# Mutations at an antibody interface with a Nocardia beta-sandwich protein

An arginine flanked by two glutamates on one strand marked the binding site on the target, an LtfC/p132/Gp6 beta-sandwich domain-containing protein from Nocardia. The binder was an antibody Fv. All structures and binding effects were computed rather than measured.

Target sequence: MSDDIGNGPRYRAIILSAAAGFVHHIKPRTTPFPEGLEARIELWDSTLTTLLDTWDATSISTGLVAWGIVPATTNTIPENSRYRMYLTYPTAPALPYLWAHGQVVRQQ

Starting Fv: VH: EVKLQESGGGLVQPGGSMKLSCVASGFDFQYQAMSWVRQSPEKGLEWVAEIRQKSKGYATHYAESVKGKFIISRDDSKSRLYLQMNSLRAEDTGIYYCVLEYRAAFYEFYWGQGTSVTVSS VL: DIQLTQSPAFMAASPGEKVTITCSVSSSVRRSYLHWYQQKSETSPKPWIYGASNLASGVPVRFSGSGSGTSYSLTISSMEAEDAATYYCQQSFRYPYTFGGGTKLEIK

Computed backbone of the complex, before any changes:
Amino acid sequence: MSDDIGNGPRYRAIILSAAAGFVHHIKPRTTPFPEGLEARIELWDSTLTTLLDTWDATSISTGLVAWGIVPATTNTIPENSRYRMYLTYPTAPALPYLWAHGQVVRQQ
Amino acid sequence: EVKLQESGGGLVQPGGSMKLSCVASGFDFQYQAMSWVRQSPEKGLEWVAEIRQKSKGYATHYAESVKGKFIISRDDSKSRLYLQMNSLRAEDTGIYYCVLEYRAAFYEFYWGQGTSVTVSS
Amino acid sequence: DIQLTQSPAFMAASPGEKVTITCSVSSSVRRSYLHWYQQKSETSPKPWIYGASNLASGVPVRFSGSGSGTSYSLTISSMEAEDAATYYCQQSFRYPYTFGGGTKLEIK
């Protein structure tokens, strides 16, 4: 799969456990992330009708975007919830890009 | 359509108490943070308090000027936001706005029409 | 506390003039936490620009927002009589959330 014309979003599950929270990072594929990038994960119910929560990236740099979300927060998200990971580019107006999406799967 | 309707304002003597209420509709109230913002000619716009949603443990935050005298609370089953105001002083006079903090990929704040509070002897 | 300083506090502009209002922030904030409001007499503040550069629903395209870090601006490309109002910037990056003192814009 070539990503030469706007990379398609990744379909991946987010795996959660009660003990661990959510720790994840992403890196740019070829071009560094621009200064002023924003990054957020939307958590939706299983039908994509109710927004349950939004997780802001805990650090953002040109080489790395990272989340560190504590168990008290991640434990509020039910099995089979859906997520959408957005990178929002700092244009005027800002340009949201769906980096990844999928289901929330609980292990344990 | 988001709708926020404040009530409970009025005239109160210094040292008195008052409870503001806000009825919310047009969104899933239980999943959103809510806040109060006040406005006066002397101080302009001033954030007062915030209460986060259940997924954030209903965490509350207060401006220093009201800490210990105001209490923000919510009733998710009724889609209502409250502000209990105690030990009121003249500097608490202003228009109080109910504010939705909508946080998705973009963060947007939606405001009610406000309710007037006058603290006067 | 993060202080927001707006400049100018007052200005008047003729129809068709370009208007720029600035918001200086005492320490760096992320763009997605910097907002602008329009307020006219006897009404509540209206969302105008959110996340530094995104126009709220119904805002005319002659308005734009820009900036990052400690310096942000609201620009009207061509002043119209209906744009006369007071404009406020706000940060929601760190508690306590704070507002600028306002810029009162009048039509000449």

Antibody residues carry the prefix H: (heavy) or L: (light) and are numbered sequentially along each chain; target residues have no prefix. In the starting model, CDR-H3 lay against Arg40 and Glu42, CDR-H1 and CDR-H2 met the stretch from Thr50 to Asp53, and the light chain reached Glu38 and the loop from Pro90 to Ala94. Each variant was compared with its parent, the best design up to that point.

## H:K56R

The H:K56R variant was predicted to bind more strongly than the starting design. In CDR-H2, arginine kept the lysine's salt bridge with Asp53, added a hydrogen bond to the Thr54 backbone and packed against Thr73. Its broader guanidinium group probably served several partners at once. This variant became the parent.

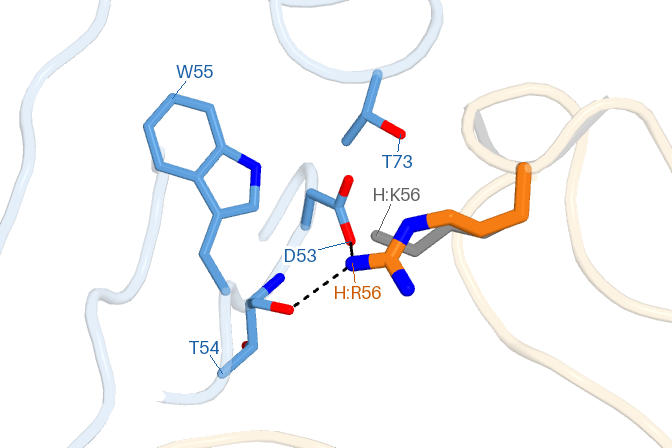
H:K56R beside Asp53, Thr54 and Thr73, with the old side chain in gray, the new one in orange and target residues in blue. Each close-up shows one of several predicted models, with close polar atoms joined by dashes; a bond that most other predictions lack is treated as absent in the text.

## H:A105S and H:F106D

The predicted consequence of H:A105S with H:F106D was a large loss in binding. H:Ser105 added a hydrogen bond to Glu42, but H:Asp106 only grazed Arg40, whereas phenylalanine had rested on Thr88, Ala94 and Pro96. Trading a ring for a charge on this largely nonpolar patch was the likelier cause.

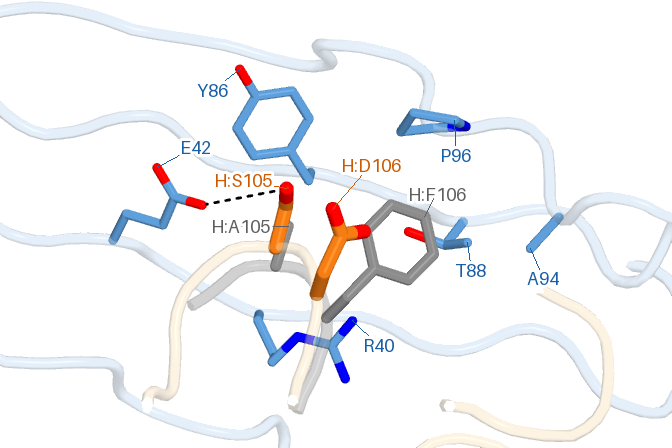
H:A105S and H:F106D with Glu42, Tyr86, Thr88 and Pro96.

## H:Q53L and H:A105L

With H:Q53L and H:A105L, the modelled grip was looser than before. Leucine at H:53 could not make the glutamine's hydrogen bond to Asp53. H:Leu105 extended its packing from Tyr86 to Pro96, which apparently did not compensate. The L:Arg30 salt bridge with Asp56 also disappeared.

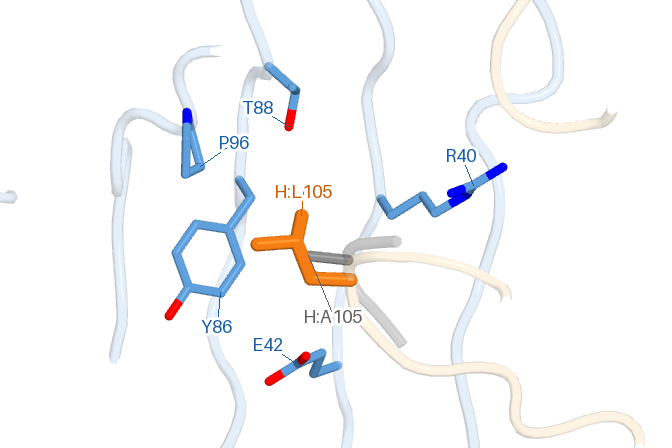
H:A105L with Arg40, Glu42, Tyr86 and Pro96.

## H:Y102V, H:Y107G and L:S53D

Combining H:Y102V, H:Y107G and L:S53D gave far weaker predicted binding, and the complex could not be modelled reliably. In the parent, the tyrosines had packed on Leu51 and Arg40, and the serine had bonded to the Thr91 backbone. Removing two rings may have undermined CDR-H3.

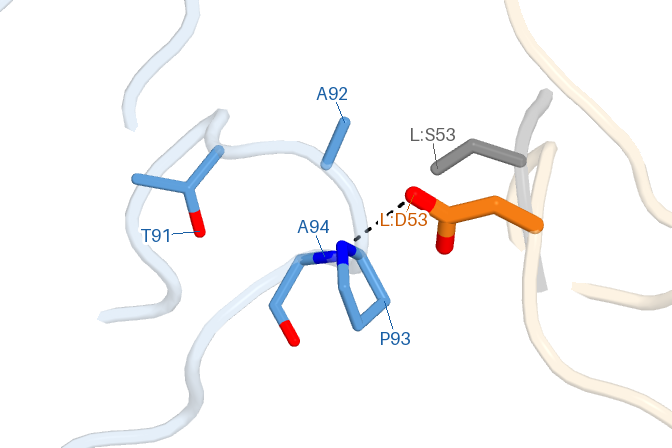
L:S53D beside the target loop from Thr91 to Ala94.

## H:R56Q and H:Y102R

H:R56Q with H:Y102R brought a large computed loss and left the binding mode uncertain. Glutamine lacked the charge for the Asp53 salt bridge, and arginine was chemically a poor substitute for the ring on Leu51. Either could have been responsible.

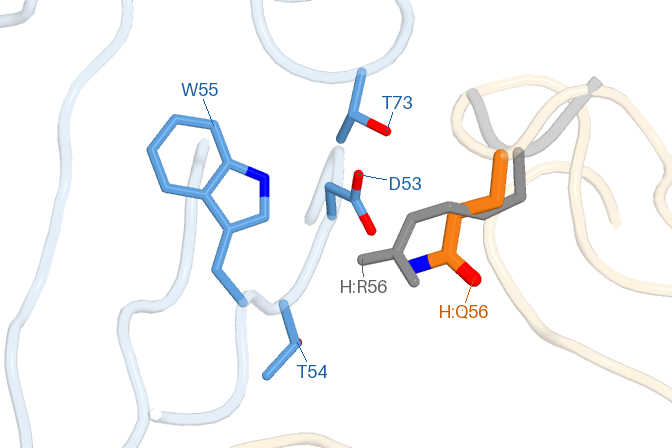
H:R56Q with Asp53, Thr54 and Thr73.

## H:A105V and L:S53V

The variant carrying H:A105V and L:S53V had a tighter predicted grip. H:Val105 kept the alanine's backbone hydrogen bonds to Arg40 and Glu42 and its packing on Tyr86. In CDR-L2, L:Val53 gave up the serine's bond to Thr91 but lay across Ala92, Pro93 and Ala94, a nonpolar stretch that plausibly suited it. L:Arg31 also gained hydrogen bonds to the Pro90 and Thr91 backbone. Both mutations were carried forward, their separate contributions unknown.

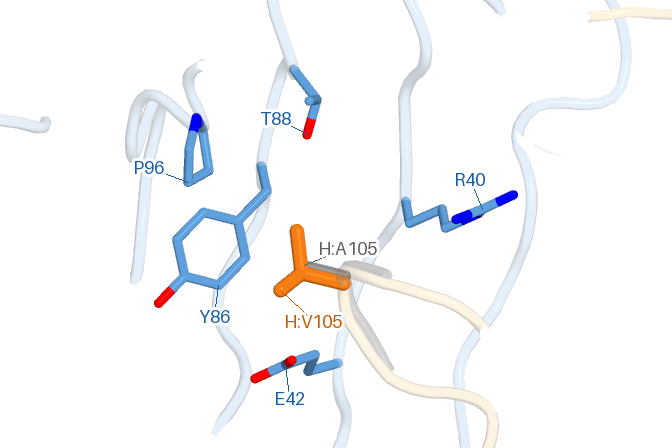
H:A105V with Arg40, Glu42 and Tyr86.

## H:Y31W, H:A104R and L:S32Y

With H:Y31W, H:A104R and L:S32Y, predicted binding was weaker than in the parent. H:Trp31 kept the contacts with Thr50 and Leu52, H:Arg104 gained a salt bridge with Glu42, and L:Tyr32 bonded to the Thr88 and Tyr89 backbone. Against this, the hydrogen bonds from L:Ser32 to Glu38 and Arg40 and from H:Ser55 to Asp53 were lost. The contacts did not clearly explain the result.

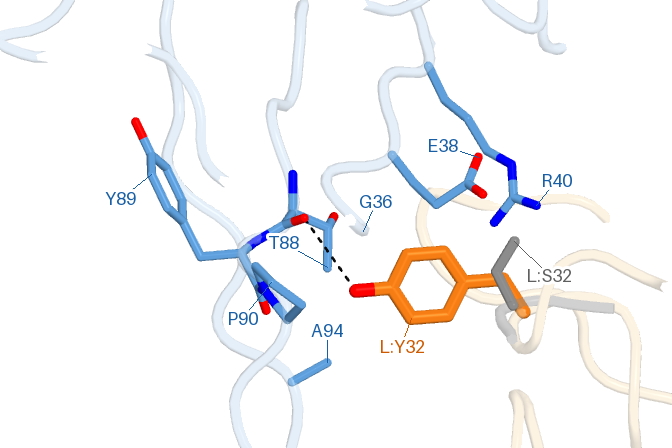
L:S32Y with Glu38, Arg40, Thr88 and Tyr89.

## H:Y107T, L:Y33T and L:Y95S

The computed effect of H:Y107T, L:Y33T and L:Y95S was a gain in binding. H:Tyr107 had packed on Arg40, and both it and L:Tyr33 had hydrogen-bonded to Asp56. H:Thr107 instead bonded to Arg40, while L:Thr33 and L:Ser95 made no lasting contact. H:Arg103 now formed a salt bridge with Asp56, despite approaching the like charge of Arg40, perhaps because the smaller residues left it room. All three mutations entered the parent.

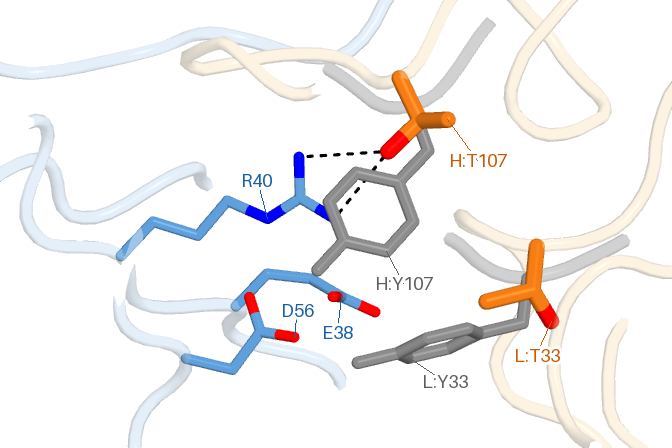
H:Y107T and L:Y33T with Glu38, Arg40 and Asp56.

## H:Y31W, H:S55D and L:R31E

H:Y31W, H:S55D and L:R31E made the predicted grip far looser, with no dependable model of the complex. H:Ser55 had hydrogen-bonded to Asp53, so an aspartate there was likely to be repelled. Glutamate at L:31 could not donate the arginine's hydrogen bonds to the Pro90 and Thr91 backbone.

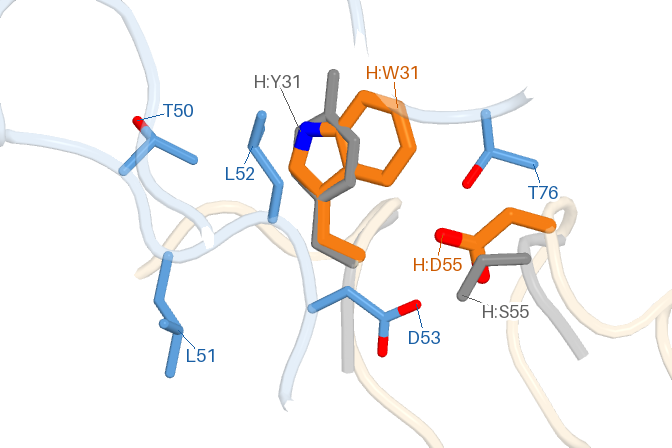
H:S55D and H:Y31W laid onto the parent's pose, with Thr50, Leu52, Asp53 and Thr76.

## H:T107V

The H:T107V variant was predicted to bind more weakly than the parent. Valine resembles threonine in shape but lacks its hydroxyl, and the hydrogen bond to Arg40 gave way to a marginal contact. This suggested that the hydroxyl mattered.

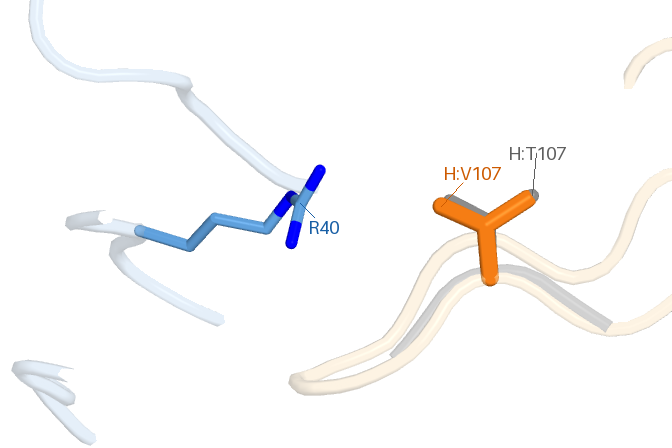
H:T107V beside Arg40.

## H:Y102R, H:V105T and H:F106R

For H:Y102R, H:V105T and H:F106R, the prediction was a large loss, and the antibody's placement was unresolved. The parent's side chains had packed on Leu51, Tyr86 and the patch around Pro96, respectively. Polar or charged replacements probably suited these surfaces poorly.

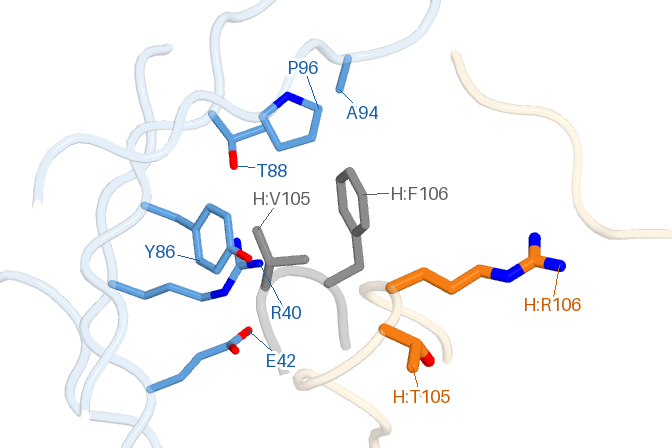
H:F106R and H:V105T with Tyr86, Thr88, Ala94 and Pro96.

## H:Y102N

H:Y102N loosened the modelled grip. The tyrosine had packed on Leu51, whereas asparagine made no persistent contact with the target. Tested alone, this mutation pointed to a need for a large, mostly nonpolar side chain here.

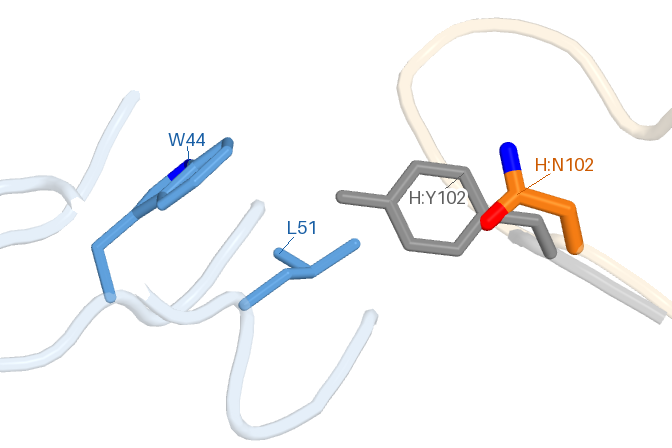
H:Y102N with Trp44 and Leu51.

## H:T107R

In the H:T107R variant, predicted binding was far weaker. Arginine gained a salt bridge with Asp56 but replaced the threonine's hydrogen bond to Arg40 with close contact between two positive charges. Repulsion probably outweighed the new pairing.

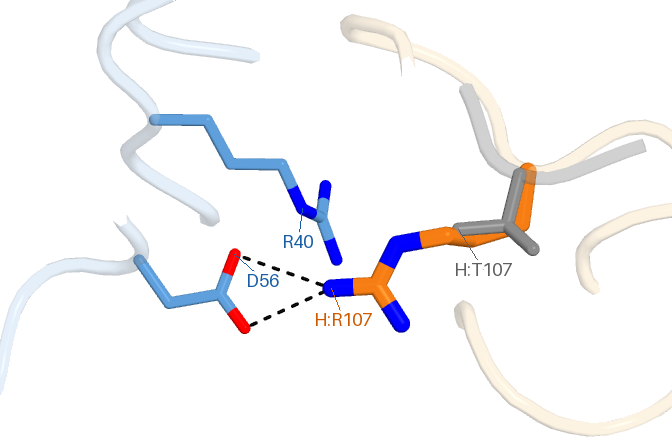
H:T107R with Arg40 and Asp56.

## H:Y102W, L:R30Q and L:R31F

H:Y102W, L:R30Q and L:R31F together produced a computed loss in binding. H:Trp102 still packed on Leu51. In CDR-L1, L:Gln30 lost the salt bridge with Glu38, and L:Phe31 gained packing but gave up the hydrogen bonds to Pro90 and Thr91. The arginines' polar contacts seemed the likelier cost.

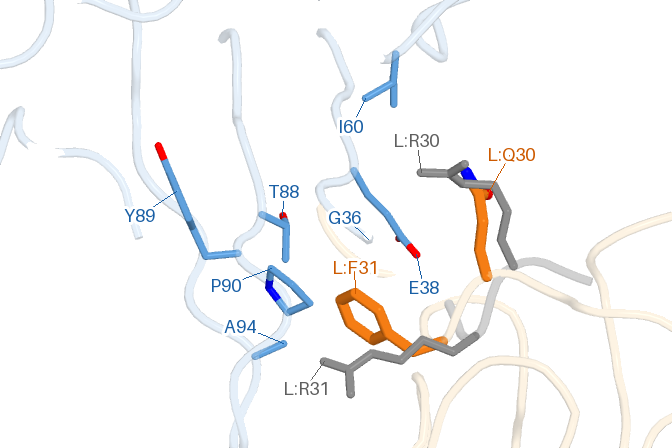
L:R31F and L:R30Q with Glu38, Pro90 and Ala94.

## H:Y102R, H:V105A and L:V53S

With H:Y102R, H:V105A and L:V53S, the predicted grip was far looser. H:Arg102 only brushed Trp44 and Leu51, while H:Ala105 kept the valine's contacts. L:Ser53 regained its bond to Thr91 but left Pro93, and L:Arg31 lost hold of Pro90. The damage could not be assigned to one mutation.

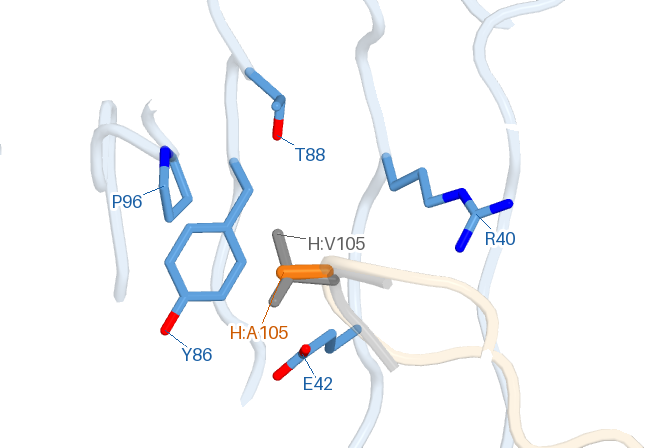
H:V105A with Glu42 and Tyr86.

## H:A104T, H:T107G and L:V53S

The variant with H:A104T, H:T107G and L:V53S was predicted to bind far more weakly. H:Thr104 kept its backbone bond to Arg40, but H:Gly107 lost contact and L:Ser53 again left Pro93. H:Arg103 parted from Asp56, and H:Phe106 from Thr88 and Ala94, suggesting a wider disturbance of CDR-H3.

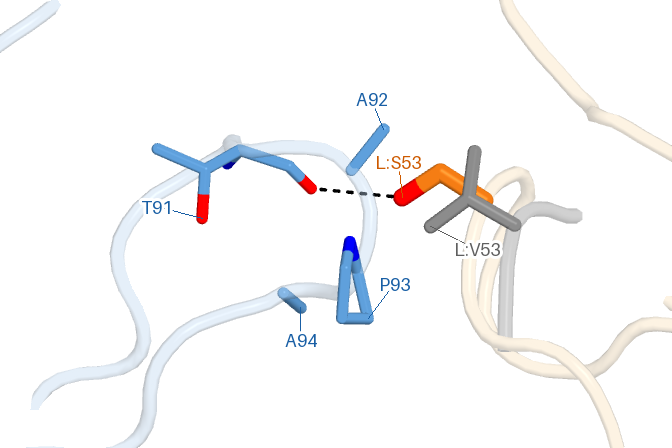
L:V53S with Thr91, Ala92 and Pro93.

## H:Y31F and H:R103H

The predicted consequence of H:Y31F with H:R103H was a large loss. H:Phe31 preserved the packing on Thr50 and Leu52. H:His103 kept the backbone bond to Thr54 but, being shorter and mostly neutral, formed no salt bridge with Asp56. That was the likelier cause, although neither mutation was tested alone.

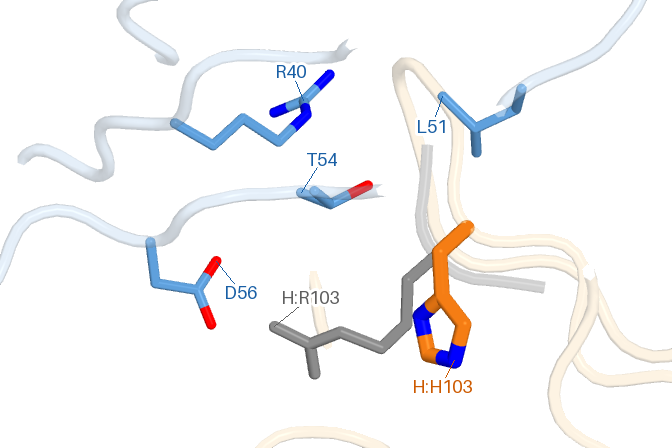
H:R103H with Arg40, Thr54 and Asp56.

## The best design

The best design combined H:K56R, H:A105V, H:Y107T, L:Y33T, L:S53V and L:Y95S. It was predicted to bind far better than the starting Fv, and its interface was modelled with confidence.

Final Fv: VH: EVKLQESGGGLVQPGGSMKLSCVASGFDFQYQAMSWVRQSPEKGLEWVAEIRQKSRGYATHYAESVKGKFIISRDDSKSRLYLQMNSLRAEDTGIYYCVLEYRAVFTEFYWGQGTSVTVSS VL: DIQLTQSPAFMAASPGEKVTITCSVSSSVRRSTLHWYQQKSETSPKPWIYGAVNLASGVPVRFSGSGSGTSYSLTISSMEAEDAATYYCQQSFRSPYTFGGGTKLEIK

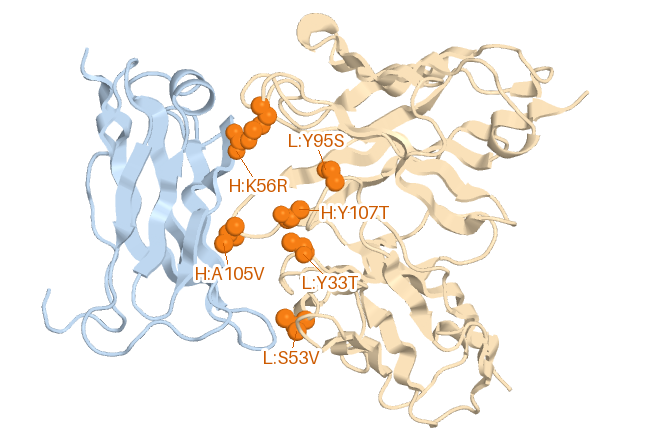
The whole final complex, with the target in pale blue, the binder in pale orange and side chains that differ from the start as orange spheres.

## What the target wanted from a binder

The predictions favored arginines facing the target's acidic residues: H:56 at Asp53, H:103 at Asp56 and L:30 at Glu38. They also favored threonine at H:107 to hydrogen-bond with Arg40, and tyrosine at H:102 to cover Leu51. Of these, the preferences at H:56, H:102 and H:107 rested on single mutations.

Combined mutations gave less direct support for phenylalanine at H:106 on Thr88, Ala94 and Pro96, and for valine at H:105 on Tyr86 and at L:53 on Ala92 and Pro93. The best design also kept serines at H:55 and L:32 bonded to Asp53 and Glu38, and L:Arg31 bonded to the Pro90 and Thr91 backbone.

The predictions argued against arginine at H:107 beside Arg40 and against a small polar residue at H:102. More tentatively, they disfavored an acidic side chain next to Asp53 and charges in place of the rings at H:102 and H:106.